# Redesigning a minibinder against a bacterial rhodanese domain

The target was a rhodanese domain-containing protein from bacteria.

Target sequence: MEFEITVIEAFERMQKSEELQLLDLRPAQDFQKKSIPGFVNLPMSELSAELGQLGGKKTTLLLCEDGSKSHQARVLLEACGYPSLVIRGGMKDWEGIIEPALGDI

Starting binder sequence: GLREILRKMRAVVEAEEPADERSADEFMRHFMEFARLHHRKRRRARGGGERRELRRLHKMAVDLFGQFFKRYEAAEREEEERRERGEIPNQ

Predicted structure:
């Protein structure tokens, strides 16, 4: 799907030391309970007020619980000139696909 | 025009009922319509005054986005708290 990447693709890009902005859009309480190393919490409710901290040339990877809010956030970022991609399936897919693979290693 | 779309967005933000998935869908439809029209007008803008006004209207739309999703997060938190207290079923 256009403007999406899978959790596998996201993980691969993160390992390559690409200049990425990794945003976790979940509420702070969810982020505090569990987060992916390297992600910065910027809850959906704070996103529009904090856009100035985003670099205009770095691609932002957007994470939420299941991908749906990330699509809404992407619309805002595009309207403001910030390149971004939605991590398909969000934290649920990360927990279901990436974490089991890492636990087997 | 852009001002009419802003009025529709503001109406969703200021609705009495708590924000939910339906109101989020409605808000996003208006925001996307605004962004598309704003993009077209910005490409065609011919003077500094028009560009300044378009920037002002854009800032207003972005502010409404933040206001809406602040309400939406608050509504989700309230529902979660009520569920934890046993006031509504776990679903």
């Amino acid at each position: 799907m256009e403007f999406e990447i899978t959790v596998i693709e996201a993980f691969e890009r993160m390992q390559k030391s690409e200049e990425l902005q990794l945003l976790d859009l979940r509420p702070a309480q969810d982020f505090q309970k569990k987060s992916i190393p390297g992600f910065v919490n910027l809850p959906m409710s704070e996103l529009s007020a904090e856009l100035g901290q985003l670099g205009g040339k770095k691609t932002t990877l957007l994470l939420c619980e299941d991908g749906s809010k990330s699509h809404q956030a992407r619309v805002l970022l595009e309207a403001c000139g910030y390149p971004s991609l939605v991590i398909r399936g969000g934290m649920k897919d990360w927990e279901g696909i990436i974490e089991p693979a890492l636990g087997d290693i | 025009g852009l001002r009419e779309i802003l009025r529709k967005m503001r109406a969703v933000v200021e609705a009495e009922e708590p924000a939910d998935e339906r109101s989020a869908d409605e808000f996003m439809r208006h925001f996307m319509e605004f962004a598309r029209l704003h993009h077209r007008k910005r490409r065609r803008a011919r003077g500094g005054g028009e560009r300044r006004e378009l920037r002002r209207l854009h800032k207003m739309a972005v502010d409404l986005f933040g206001q809406f999703f602040k309400r939406y997060e608050a509504a989700e938190r309230e529902e979660e708290e009520r569920r934890e207290r046993g006031e509504i079923p776990n679903q």

All structures and effects on binding described here were computed with a model, not measured.

1. The first variant had leucine in place of the binder's Ala35, which grazed the target's Ala79, and tyrosine in place of Phe65, which rested against the target's Met44 and Leu76. The result was a large predicted loss, and the starting design remained the running best. The model could not place the variant reliably, so there were no new contacts to read. Extra bulk at 35 or a hydroxyl in greasy surroundings at 65 could have been responsible.

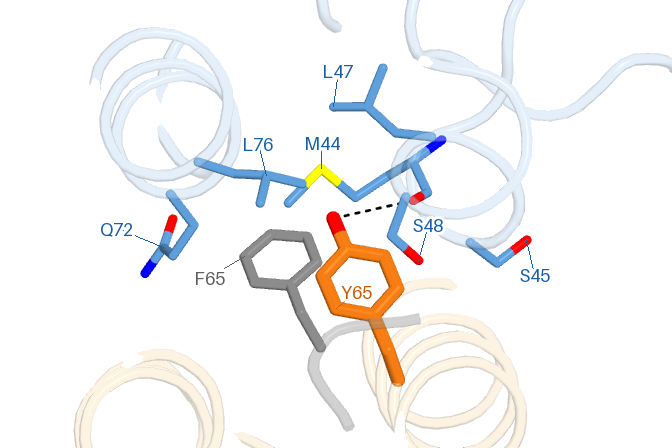
Tyrosine in place of Phe65, with the old side chain gray, the new one orange, and target residues including Met44, Gln72 and Leu76 blue. Here and below, any dashes link polar atoms that lie close in one sampled model; only those that persist from model to model count as bonds in the text.

2. Next came methionine in place of the binder's Phe69, whose ring lay against the target's Met44 and Gln72. This variant was predicted to bind far more weakly. Methionine reached the same residues, while the binder's Tyr72 came away from the target's Lys69. A flexible chain may have supported this design less well than a rigid ring, though the contacts hardly explain so large a drop.

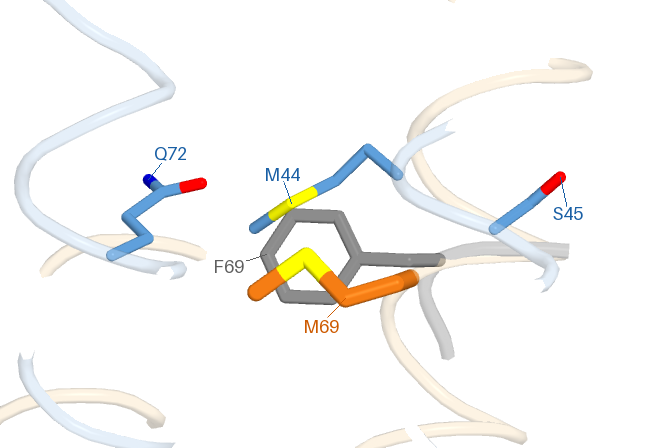
Methionine in place of Phe69, beside the target's Met44, Ser45 and Gln72.

3. The binder received tyrosine in place of Phe65 and tryptophan in place of Phe69. Both original rings touched the target's Met44, with the first also meeting Leu76 and the second Gln72. The modelled interface deteriorated sharply. Trp69 kept its predecessor's partners, while Tyr65 stayed on Leu76, left Met44 and hydrogen-bonded to the target's backbone at Gln72 and Ala73. Those bonds may not have repaid the cost of burying a hydroxyl, but the effects of the two replacements could not be separated.

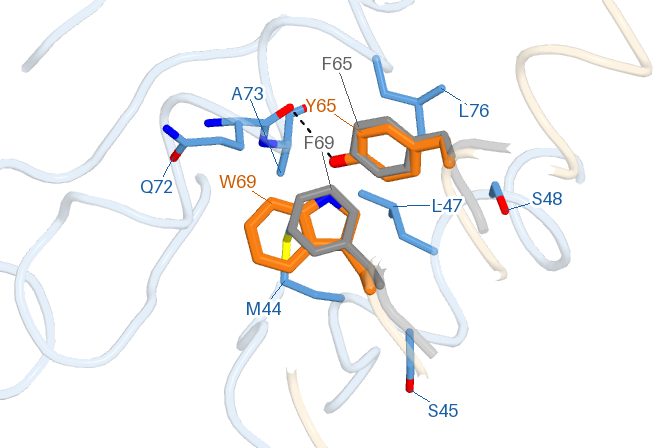
Tyrosine in place of Phe65 and tryptophan in place of Phe69, near the target's Met44, Gln72, Ala73 and Leu76.

4. This variant put isoleucine in place of the binder's Phe69, the ring against the target's Met44 and Gln72. It was a much poorer predicted binder than the running best. No dependable bound structure emerged. Isoleucine is hydrophobic but short and branched near the backbone, so it plausibly could not cover the same surface.

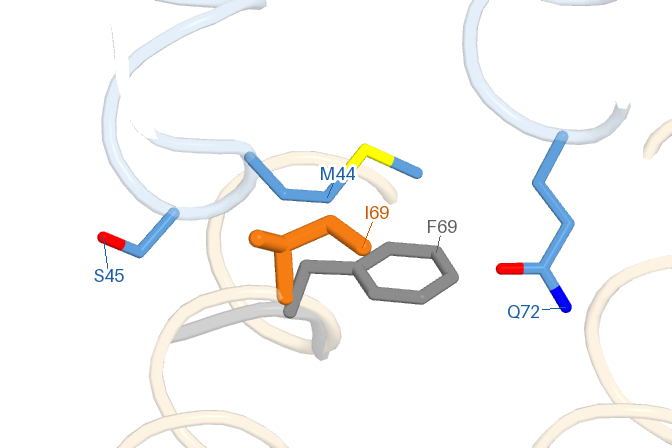
Isoleucine in place of Phe69, overlaid on the earlier design's pose beside the target's Met44, Ser45 and Gln72.

5. On the binder's second helix, serine went in place of Met32, which leaned on the target's Val75. The variant outperformed the starting design in silico and became the running best, carrying Ser32 forward. Serine only brushed Val75, and the binder's Tyr72 loosened its contact with the target's Lys69. Reduced contact does not explain a gain, although a smaller side chain might have let the helix settle more comfortably.

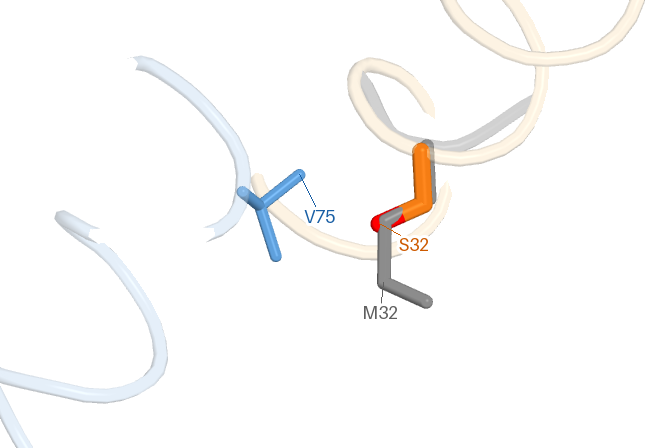
Serine in place of Met32, next to the target's Val75.

6. The binder's third helix took alanine in place of Gly66, whose backbone hydrogen-bonded to the target's Ser48, and tryptophan in place of Phe69, which touched the target's Met44 and Gln72. Predicted binding was essentially unchanged, and neither replacement was kept. Ala66 lost the hydrogen bond and merely skimmed the target's Ser45 and Ser48, while Trp69 added Ser45 to the old ring's partners. Elsewhere, gains such as a bond from the binder's Glu73 to the backbone of Met44 came with losses such as the contact between the binder's Phe31 and the target's Ala79. These shifts may have roughly cancelled.

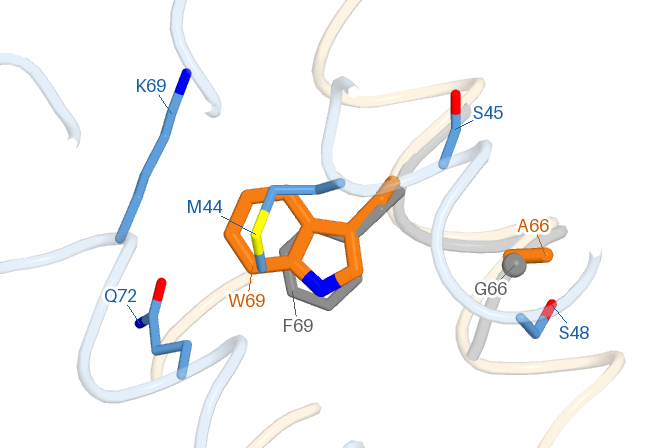
Alanine in place of Gly66 and tryptophan in place of Phe69, with the target's Met44, Ser45, Ser48, Lys69 and Gln72.

7. Threonine was tried in place of the binder's Glu73, which lay against the target's Ser45 and hydrogen-bonded to it. A large predicted loss followed. Thr73 still touched Ser45 but made no hydrogen bond, and the binder's Lys70 lost its contact with that serine too. Threonine's hydroxyl probably sat too close to the helix to do the job of glutamate's carboxylate.

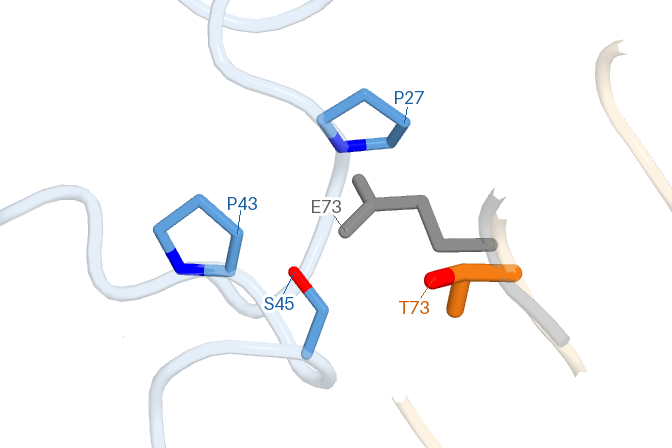
Threonine in place of Glu73, near the target's Pro27, Pro43 and Ser45.

8. This variant combined leucine in place of the binder's Gly66 with isoleucine in place of Glu73. The old residues hydrogen-bonded to the target's Ser48 and Ser45, respectively. It underperformed badly in silico, and the model found no convincing way to dock it. Leucine may have crowded a spot where the helix ran close to the target, and isoleucine's side chain cannot hydrogen-bond, so either could have done the damage.

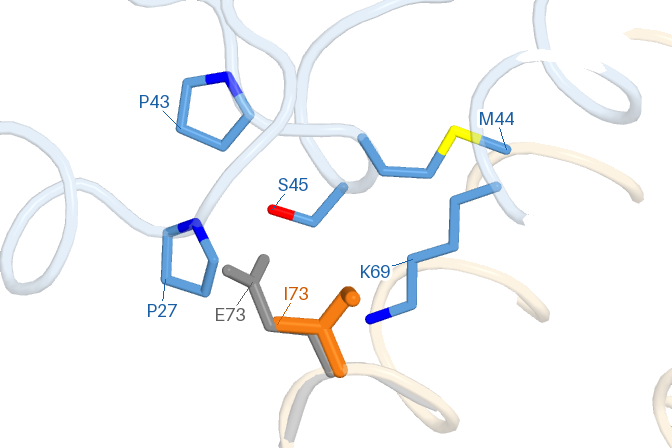
Isoleucine in place of Glu73, overlaid on the earlier design's pose near the target's Pro43, Met44, Ser45 and Lys69.

9. The binder received leucine in place of His58 and valine in place of Tyr72. The histidine hydrogen-bonded to the backbone of the target's Ala79 and sat against Cys80, while the tyrosine by now only grazed the target's Lys69. The modelled interface improved, and both replacements joined Ser32 in the running best. Leu58 made only slight contact with Ala79 and Val72 had no lasting partner, but the backbone of the binder's Val62 gained a hydrogen bond to the target's Ser48. The third helix may have seated itself better, though neither replacement can be credited alone.

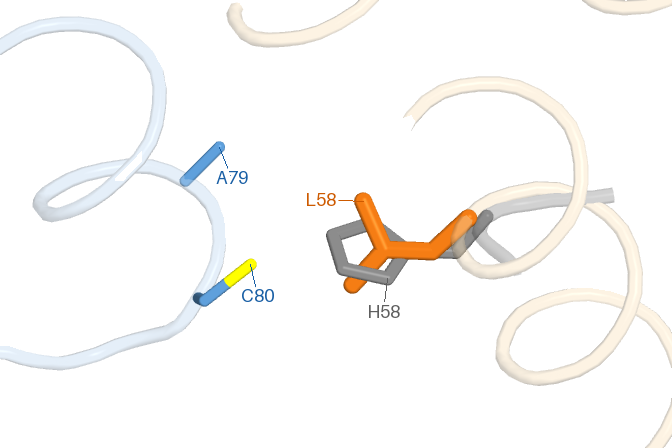
Leucine in place of His58, beside the target's Ala79 and Cys80.

10. Next were alanine in place of the binder's Val62 and lysine in place of Glu73. Besides its backbone bond, the valine nestled against the target's Ser48 and Leu76, and the glutamate bonded to the target's Ser45. The variant was predicted to bind much more weakly, and its position on the target was uncertain. Likely causes were the loss of hydrophobic bulk at 62, the exchange of a negative hydrogen-bond acceptor for a positive donor at 73, or both.

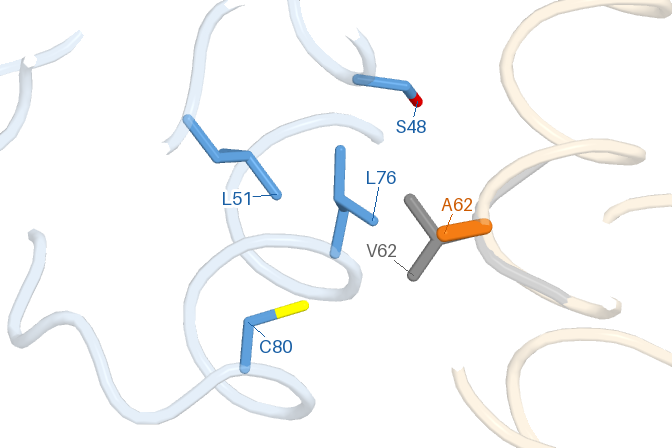
Alanine in place of Val62, overlaid on the earlier design's pose with the target's Ser48, Leu51, Leu76 and Cys80.

11. Leucine went in place of the binder's Phe69, which still spanned the target's Met44 and Gln72. The modelled interface deteriorated severely. Leu69 held Met44 but lost Gln72, the binder's Phe65 slipped off Met44, and the backbones of its Val62 and Gly66 no longer bonded to the target's Ser48. The shorter side chain apparently disturbed the fit along a whole stretch of helix.

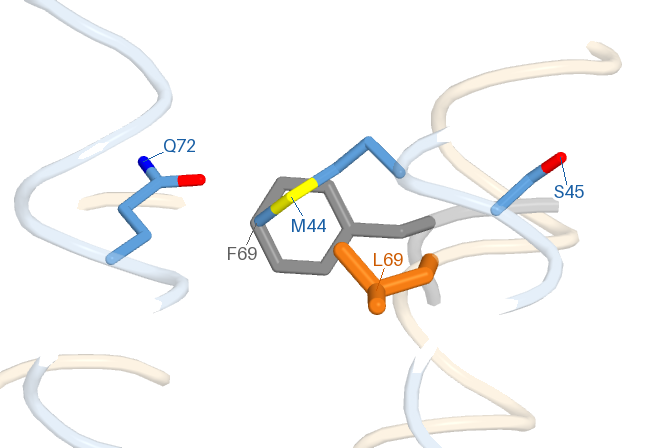
Leucine in place of Phe69, beside the target's Met44, Ser45 and Gln72.

12. This variant had serine in place of the binder's Leu58, which lightly touched the target's Ala79. It was a poorer predicted binder, so leucine stayed. Ser58 made no consistent contact with the target. Even a glancing hydrophobic contact may have been useful, or leucine's stronger preference for helices may have steadied the binder.

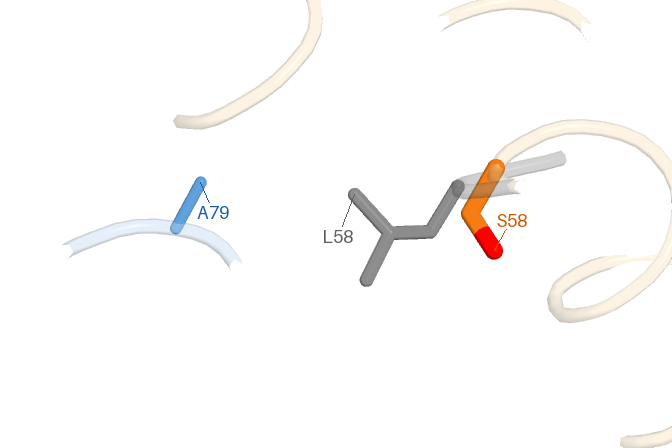
Serine in place of Leu58, next to the target's Ala79.

13. The binder took histidine in place of Ala35, which just reached the target's Ala79, and leucine in place of Phe69, the partner of the target's Met44 and Gln72. The predicted loss was large. His35 settled against the target's Glu78 and Ala79, but Leu69 touched only Met44, and the same neighboring contacts vanished as in variant 11. Leucine at 69 was probably enough to cause the drop, and the histidine's added contacts did not rescue it.

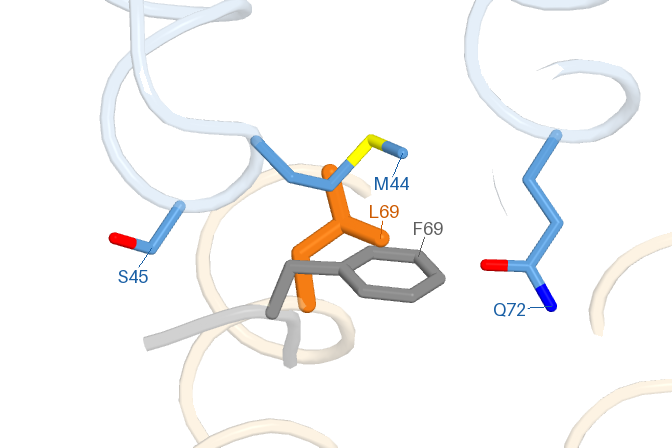
Leucine in place of Phe69, shown with the target's Met44, Ser45 and Gln72.

14. Methionine in place of the binder's Phe69 came up again, removing the ring against the target's Met44 and Gln72 from a design that now carried Ser32, Leu58 and Val72. It performed about as well as the running best in silico, and Phe69 was retained. Met69 touched both target residues, suggesting that it had the reach leucine lacked. The same replacement had been very costly in variant 2, so its effect evidently depended on the rest of the binder.

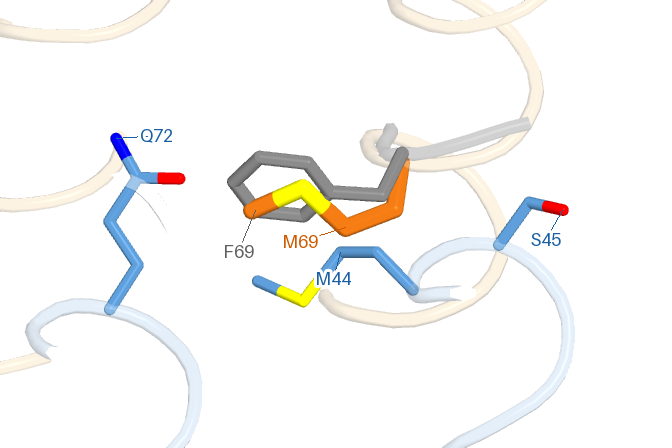
Methionine in place of Phe69, shown with the target's Met44, Ser45 and Gln72.

15. This variant paired isoleucine in place of the binder's Phe69 with arginine in place of Glu73. The ring had covered the target's Met44 and Gln72, and the carboxylate had bonded to its Ser45. The pair made a far poorer predicted binder, with no trustworthy bound arrangement. Isoleucine alone had already fared badly in variant 4, and a bulky positive residue at 73 may have added to the problem.

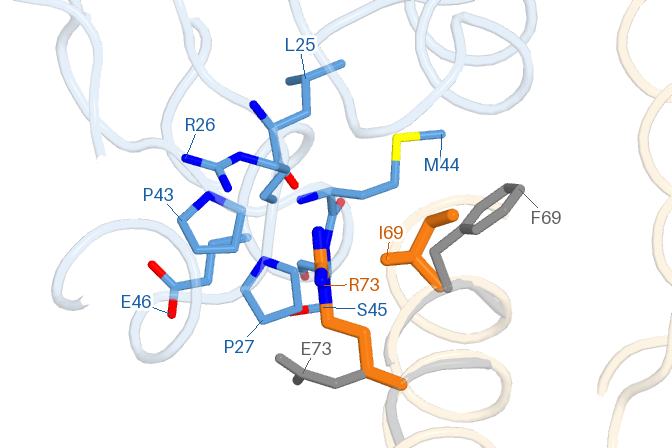
Isoleucine in place of Phe69 and arginine in place of Glu73, overlaid on the earlier design's pose near the target's Arg26, Pro27, Met44, Ser45 and Glu46.

16. The binder received glutamine in place of Val62, which touched the target's Ser48 and Leu76, and histidine in place of Phe65, which touched its Met44, Gln72 and Leu76. The variant underperformed by a wide margin in silico. Gln62 kept both partners, added the target's Leu51 and hydrogen-bonded to the backbone of Ser48. His65 stayed on Leu76 and bonded to the backbone of Gln72, but left Met44. The binder's Leu58 also reached the target's Cys80, while its Gly66 lost the bond to Ser48. Burying polar groups beside Leu76 probably cost more than the new contacts returned.

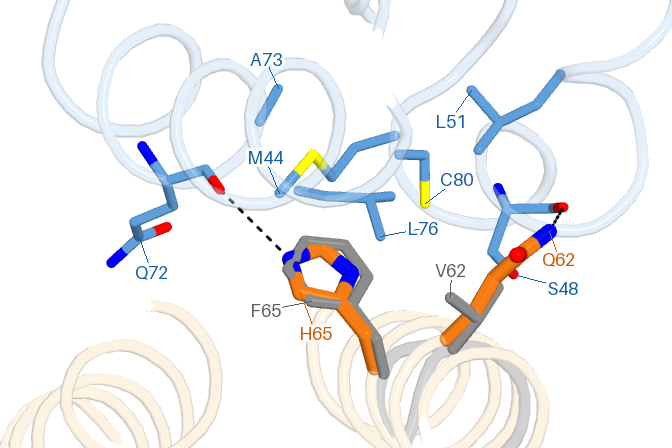
Glutamine in place of Val62 and histidine in place of Phe65, among the target's Met44, Ser48, Leu51, Gln72 and Leu76.

The best design overall was variant 9, with serine in place of Met32, leucine in place of His58 and valine in place of Tyr72. It was predicted to bind more tightly than the starting design, and its interface was modelled with confidence.

Final binder sequence: GLREILRKMRAVVEAEEPADERSADEFMRHFSEFARLHHRKRRRARGGGERRELRRLLKMAVDLFGQFFKRVEAAEREEEERRERGEIPNQ

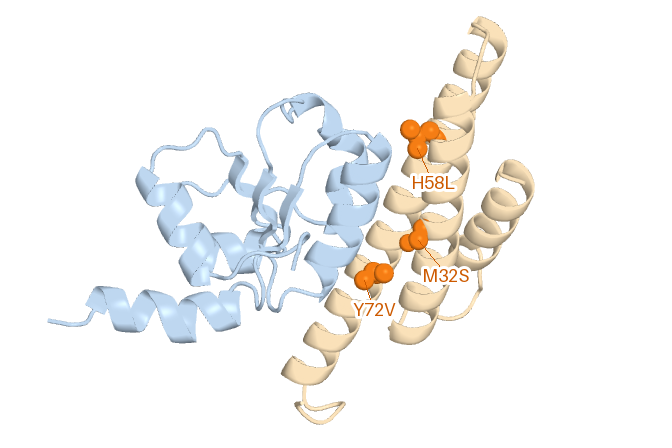
The whole final complex, with the target pale blue, the binder pale orange and the side chains that differ from the start as orange spheres.

The predictions favored a hydrophobic core over the target's Met44, Val75 and Leu76 and the adjoining Gln72. The binder supplied it through Val62, Phe65 and Phe69 on its third helix, with Met28 and Phe31, which were never varied, on its second. Phenylalanine was the most dependable choice at 69, where methionine and tryptophan each drew level in only one setting. At the margins, the model preferred a small serine to methionine at binder position 32, leucine to serine at 58, and Leu58 with Val72 to the original pair.

Around that core, the favored design held the target's Ser48 through the backbones of Val62 and Gly66, and the target's Ser45 through Lys70 and Glu73. The binder's Glu76, also never varied, formed a salt bridge with the target's Lys69. The predictions supported a small residue at binder position 66 and glutamate at 73, and argued against leucine or isoleucine at 69. Less directly, since these replacements only came in pairs, they also argued against shrinking position 62 or putting polar groups at 62 or 65, even where those groups made new hydrogen bonds.